# Side-chain chemistry of a minibinder against a bacterial ankyrin repeat protein

The target, an ankyrin repeat domain-containing protein from Enterobacterales, poses a problem of mixed chemistry. Its loops and helices place aromatic rings among amides and charged groups, so a binder must cover nonpolar surface without stranding polar atoms away from water.

Target sequence: MNNNAINALLSCKTPKDIQACINAGSDINTLDSFGRNILFYCKNPRMIDTLVKAGIDFNHADNYGHNVLFNQRNPHILKKLIDSGVDIHHKNGLGQTCLCSLADNISCCKTLINAGINVNNVDKCGRTILFYVKNHSIFDLMVQAGCDINHRDNQGHGIFEICYSLGDFKAKMLIRHISMKDSSPVIFNYLNSESLQIMDLLQKKNLNFTISDNCQVILPT

Starting minibinder, 89 residues: MEYFEIDLDLAGEVDLQAAKKALLQVGFRLSPGEIADINSAGLMFDVTQLGPRRVRVTAASLDPISEESKELARRVARVFKEIYEEAQQ

Structure prediction before any mutation:
């Protein structure tokens, strides 16, 4: 590992400092132990322009198959990287786009959607972004952007079947979805005390459901 | 960069290439909630050799590593060891 070269580049505070390092013979494409070049750690948009002009490999993927977009949580820098030509559609080793890694940051999600990211990307486990969302506003954003609420993973599980308690975010999103006029049917399996509590809540909200002999709840009926 | 390190004994002499491969496969055995938590914490993982039969799994983040993230890293290390030892059979 060329940690000395990476540390020297990380100490640069201005585009002029980076140019001085390059002129002194530093390799700007040097990788750290995670397989990352300096662009992965850059927080200054002007520094990005300097690095791109100097020939940084801006589409480089780290040891996990992440490009720089996967770890950029500032939406302005995220947009800058996309506009500089970083591949928004790049998939990591699990088949996920950066939308999955940023699924808790609504501003980054909006930036990615506006830039044309595929919100229905299916990873190697058969999962879409809705499987990983833990925030109500981001869930709504993804559904509004066209995510399929009934998608099932490679094990046949839907997004709601990983939620077995009444306090769970996805149980709340299920109840919200089935309360909407003309909602798509949802089928999930509950066989425990949480299922009884969920069915009590559905009954209080005057929502139709069916329970099969195998304890499948079919919503709406 | 913040680090949390977990040292493990592996069966037999360490094959570091196989260990790095096993670490990359951990994500296939994690729940969606665990993957979401790894992503939210910005956690990255690496494995290095400490001795003939001993490795270190390192969790790294640009942010401070919470106790919840340390427990998640311990889960990753356990799953890594399972995958590695299954592959060595």
């Amino acid at each position: 590992m060329n940690n000395n070269a990476i540390n020297a580049l990380l100490s640069c505070k201005t585009p002029k400092d980076i140019q001085a390092c390059i002129n002194a013979g530093s390799d700007i494409n040097t990788l750290d132990s995670f397989g990352r070049n300096i662009l992965f750690y850059c927080k200054n948009p002007r520094m990005i322009d300097t690095l791109v002009k100097a020939g940084i490999d801006f589409n480089h993927a780290d040891n996990y198959g992440h490009n720089v977009l996967f770890n950029q949580r500032n939406p302005h820098i995220l947009k800058k990287l996309i506009d500089s030509g970083v591949d928004i559609h790049h998939k990591n080793g699990l088949g996920q786009t950066c939308l999955c890694s940023l699924a808790d940051n609504i501003s980054c999600c909006k930036t990615l959607i506006n830039a044309g990211i595929n919100v229905n990307n299916v990873d190697k486990c058969g999962r879409t972004i809705l499987f990983y969302v833990k925030n109500h506003s981001i869930f709504d954003l993804m559904v509004q952007a066209g995510c399929d609420i009934n998608h099932r993973d490679n094990q046949g599980h839907g997004i709601f079947e990983i939620c077995y308690s009444l306090g769970d975010f996805k149980a709340k999103m299920l109840i919200r979805h089935i309360s909407m006029k003309d909602s798509s049917p949802v089928i999930f399996n509950y066989l425990n005390s949480e299922s009884l509590q969920i069915m009590d809540l559905l009954q209080k909200k005057n929502l139709n459901f069916t329970i099969s002999d195998n304890c499948q709840v079919i919503l709406p009926t | 960069m913040e680090y949390f390190e977990i040292d493990l004994d592996l069966a037999g002499e360490v094959d570091l290439q196989a260990a790095k491969k096993a670490l990359l496969q951990v994500g296939f055995r994690l729940s969606p909630g665990e993957i979401a938590d790894i992503n939210s914490a910005g956690l990255m993982f690496d494995v290095t050799q400490l001795g003939p039969r001993r490795v270190r799994v390192t969790a790294a983040s640009l942010d401070p590593i919470s106790e919840e993230s340390k427990e998640l890293a311990r889960r990753v290390a356990r799953v890594f060891k399972e995958i590695y030892e299954e592959a060595q059979q």

All structures and outcomes here are computed predictions, with nothing measured at the bench. Each variant is built on, and compared with, the best design so far, called the template. Mutations always refer to the binder.

## 1. A36Y

Binder A36, in helix 2, rests against target Y132 and K134. With tyrosine here, predicted affinity is far lower. The model finds no reliable binding arrangement, probably because the ring cannot fit where a methyl group sits.

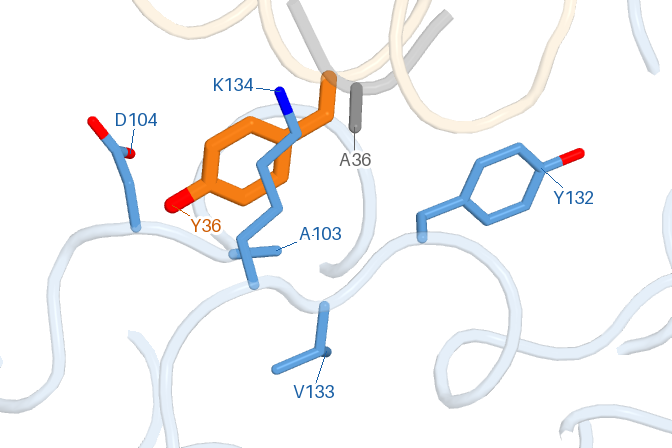
A36Y is shown near target D104, Y132 and K134, with the old side chain gray, the new one orange and target residues blue. Each close-up shows one of several predicted models, with close polar atoms joined by dashes; the description keeps to bonds found in a majority of the models.

## 2. Q17E

Binder Q17, in helix 1, makes no lasting contact with the target. Predicted affinity is higher with glutamate, and this variant becomes the template. E17 has no steady partner either, so contacts do not explain the gain.

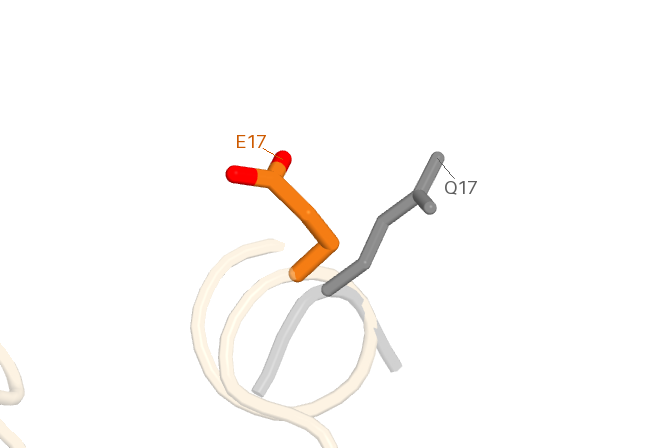
Q17E is shown, with no target residue near enough to draw.

## 3. S40A/L62M

Binder S40, in helix 2, hydrogen-bonds to target D104, while loop residue L62 lies against target Y41. By the model, the variant is more likely to bind, and both mutations are carried forward. A40 touches D104 without the hydrogen bond, and M62 stays on Y41. Flexible methionine may fit the ring better, but neither mutation can be credited alone.

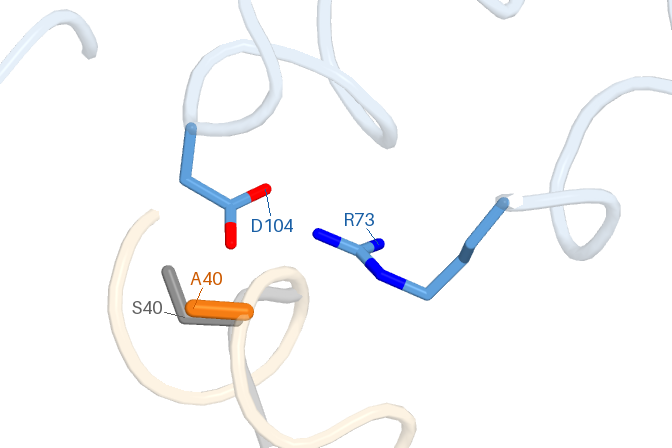
S40A is shown beside target R73 and D104.

## 4. N39E/A40D

In helix 2, binder N39 hydrogen-bonds to the backbone of target C100 and touches target S101, while binder A40 meets target D104. The pair gives much lower predicted affinity. No dependable complex emerges, plausibly because two new carboxylates near acidic D104 bring repulsion.

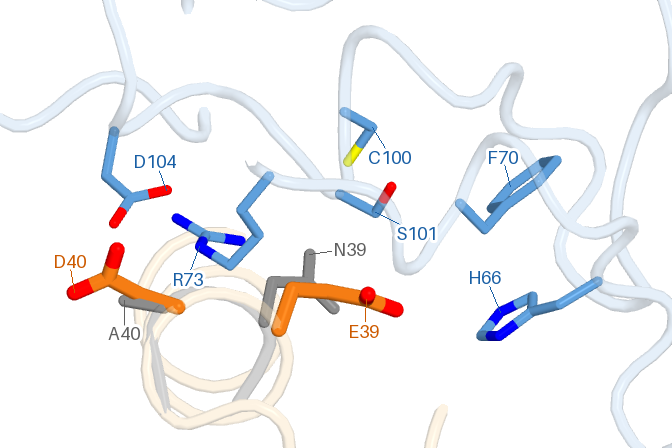
N39E/A40D is laid onto the template's pose, near target R73, C100, S101 and D104.

## 5. F28L

Binder F28, in helix 1, lies against target L94 and K124. Leucine leaves the design far less likely to bind, by the model. L28 keeps both partners, but the binder loses N39's hydrogen bond to target C100 and A40's contact with target D104. The larger ring may therefore help seat the neighbouring helix.

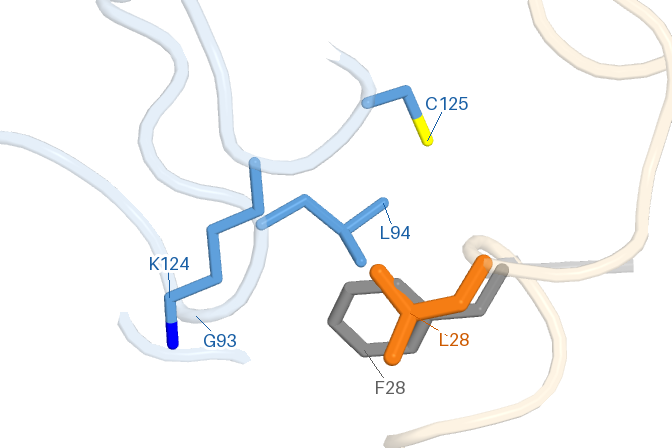
F28L is shown with target G93, L94, K124 and C125.

## 6. G27Y/G33Y

Binder G27 in helix 1 and G33 in helix 2 only graze target L94 and K134, respectively. Predicted affinity falls sharply. Y27 reaches target Y64 and L94, and Y33 reaches target K134, L166 and K170, yet binder N39 loses its bond to target C100. The added bulk may shift the binder out of register.

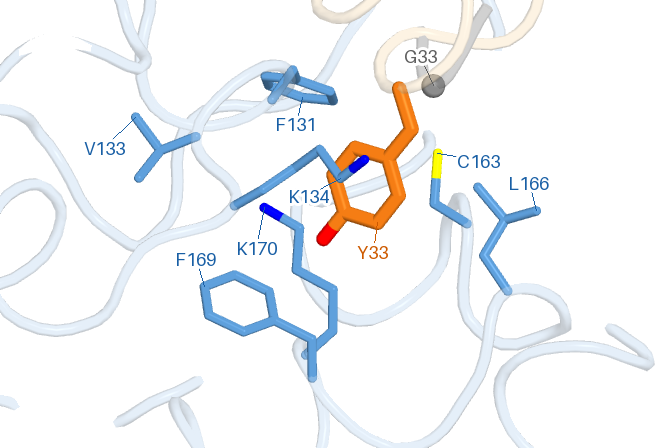
G33Y is shown near target K134, L166 and K170.

## 7. F45Y/D46N

In strand 2, the backbone of binder F45 hydrogen-bonds to target Y64, and binder D46 rests on target F34. The model rates this variant much less likely to bind. Both interactions survive, so contacts do not reveal whether the added hydroxyl or the lost charge is responsible.

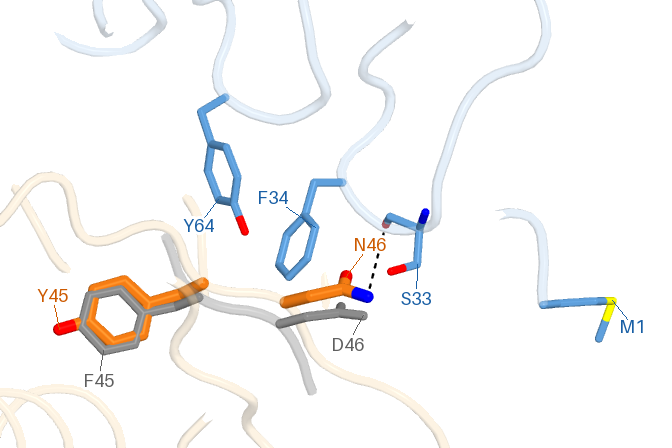
F45Y/D46N is shown with target S33, F34 and Y64.

## 8. A36Q/A60V

Binder A36 touches target Y132 and K134, and binder A60, in strand 3, touches target F34. Enlarging both makes predicted affinity far lower, and the binder cannot be placed with confidence. Crowding at position 36 would agree with A36Y, although branched valine may also contribute.

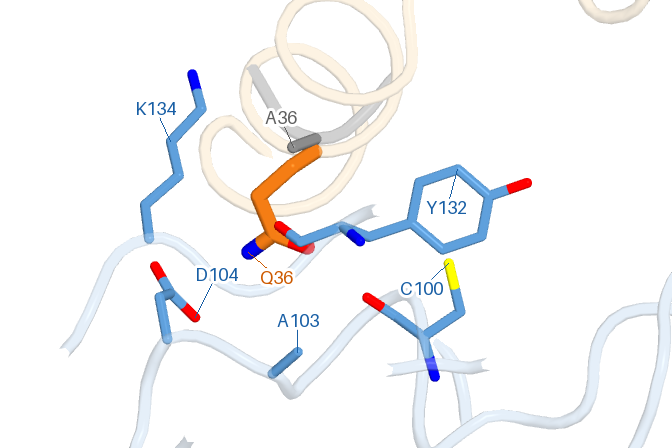
A36Q is shown among target A103, D104, Y132 and K134.

## 9. T48I/M62Y

Binder T48, in strand 2, has no persistent target partner, whereas binder M62 leans on target Y41. Binding becomes far less likely in the model, which settles on no clear complex. A rigid ring may suit Y41 less well than an aliphatic chain, though an effect of T48I cannot be excluded.

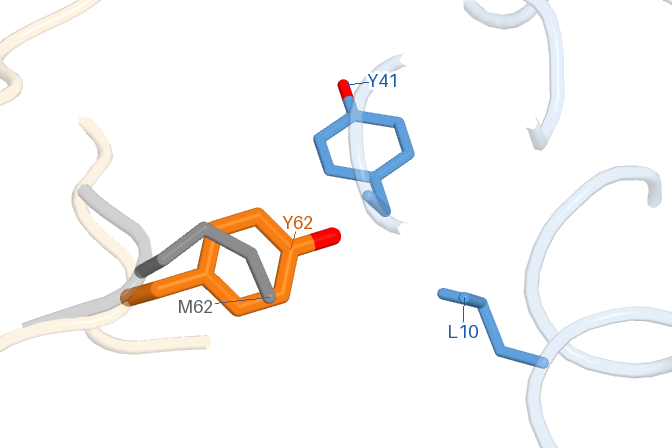
M62Y is superimposed on the template's pose, beside target L10 and Y41.

## 10. A36L

Leucine replaces binder A36, whose methyl group meets target Y132 and K134. Predicted affinity is much lower, with no reliable docking. Since aromatic and aliphatic replacements fare alike, size is the probable constraint.

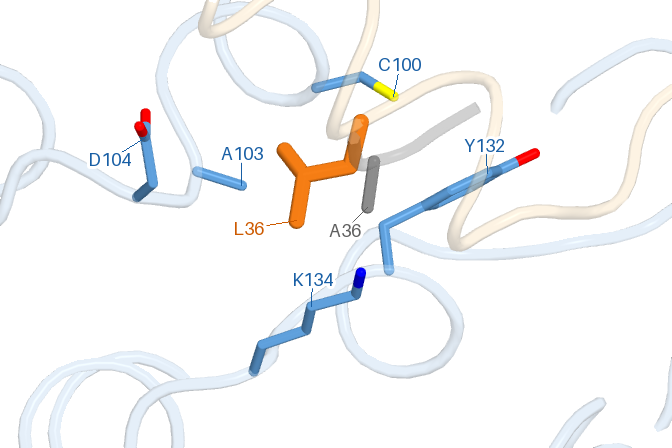
A36L is shown near target C100, D104, Y132 and K134.

## 11. N39F/A40E

Binder N39 contacts target C100 and S101, next to binder A40 on target D104. This combination is far less likely to bind, by the model, and its position on the target is uncertain. Phenylalanine cannot replace the amide's hydrogen bond, and glutamate again puts an acid near D104; either could account for the loss.

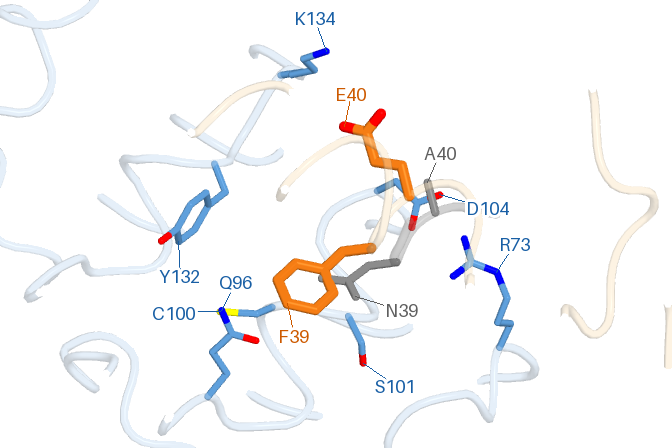
N39F/A40E is shown with target Q96, C100, S101 and D104.

## 12. D37T/M62L

Binder D37, in helix 2, forms a salt bridge with target K134, and binder M62 contacts target Y41. A large drop in predicted affinity follows, leaving no trustworthy complex. Because leucine occupies position 62 in earlier templates, loss of the salt bridge is the likelier cause, though it is not tested alone.

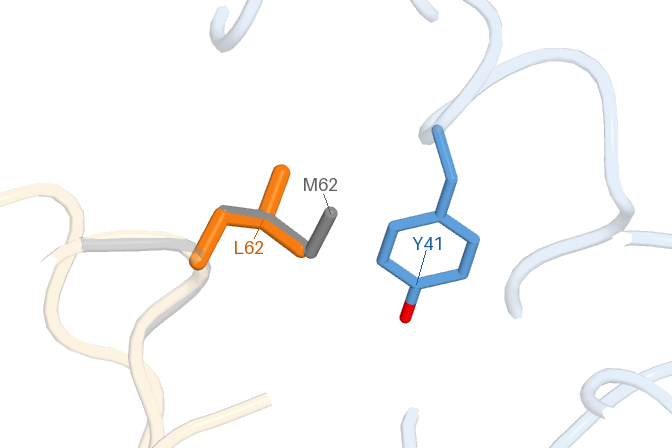
M62L is overlaid on the template's pose next to target Y41.

## 13. I35W/N39H

Binder I35, in helix 2, sits against target Y132, while binder N39 bonds to the backbone of target C100. Predicted affinity is far lower for the double mutant, and no convincing arrangement is found. Tryptophan may crowd Y132, or histidine may align poorly with nearby polar groups.

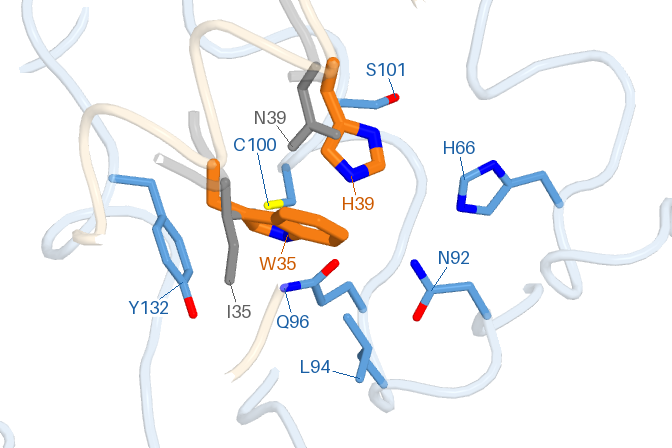
I35W/N39H is shown with target N92, Q96, C100 and Y132.

## 14. Y3D

In the template, binder Y3 of strand 1 only brushes target N3. Aspartate makes binding much less likely, by the model. D3 has no stable target contact, but losing so slight a touch hardly explains the result. The tyrosine may instead support the binder's own fold, as aspartate is generally poor in strands.

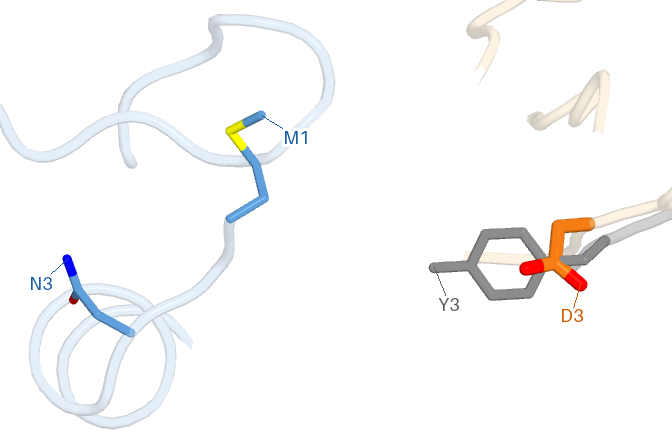
Y3D is shown near target M1 and N3.

## 15. G33N

Binder G33 makes marginal contact with target K134. Predicted affinity is essentially unchanged with asparagine, and the template keeps glycine. N33 touches target C163, suggesting room for a modest side chain that adds little.

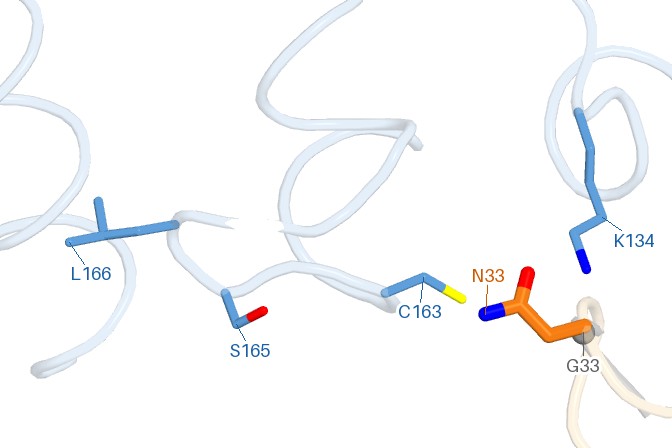
G33N is shown with target K134, C163, S165 and L166.

## 16. N39Y

Binder N39 hydrogen-bonds to the backbone of target C100 and lies against target S101. Tyrosine gives higher predicted affinity and is retained. Y39 hydrogen-bonds to target N92 and Q96, lies against target Q96, C100 and S101, and bonds through its backbone to target R73. A ring with a polar tip appears to more than repay the lost bond. The earlier glutamate, phenylalanine and histidine each come with a second mutation, so their individual effects remain unknown.

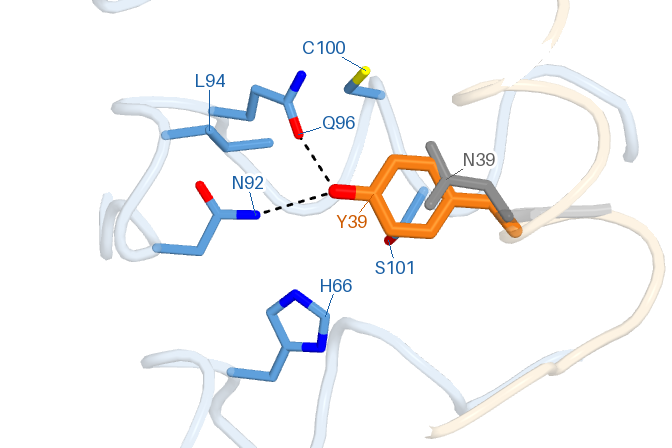
N39Y is shown among target N92, Q96, C100 and S101.

## The resulting design and the target's preferences

The best design carries Q17E/N39Y/S40A/L62M. Its predicted affinity is far higher than that of the starting minibinder, and its interface is modelled with confidence.

Final sequence: MEYFEIDLDLAGEVDLEAAKKALLQVGFRLSPGEIADIYAAGLMFDVTQLGPRRVRVTAASMDPISEESKELARRVARVFKEIYEEAQQ

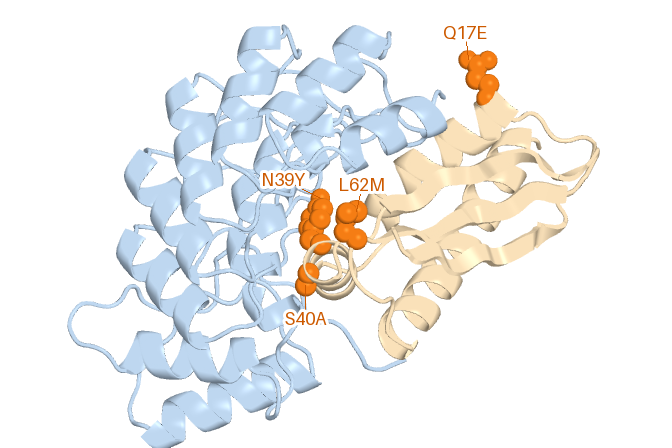
The whole final complex is shown with the target pale blue, the binder pale orange and the side chains that differ from the start as orange spheres.

The predictions favor an interface centred on binder helix 2. There they prefer small alanine at position 36 against target Y132, and tyrosine at 39 to combine packing with hydrogen bonds. The best design also keeps acidic D37 opposite target K134, aliphatic I35 on target Y132 and neutral alanine at 40. Binder P32, never varied, covers target R127, F131, Y132 and I162.

Around this helix, the favored contacts are largely nonpolar: binder F28 on target L94 and K124, binder L24 on target Y64, binder M44 and A60 on target F34, and binder M1 and M62 on target Y41. The model also prefers binder Y3, E17 and the F45/D46 pair, for reasons the contacts leave open.

The predictions argue against enlarging binder position 36 or trimming F28 to leucine. With less certainty, because the mutations come in pairs, they also disfavor acids near target D104, removal of the salt bridge, and large rings at binder positions 27, 33, 35 and 62.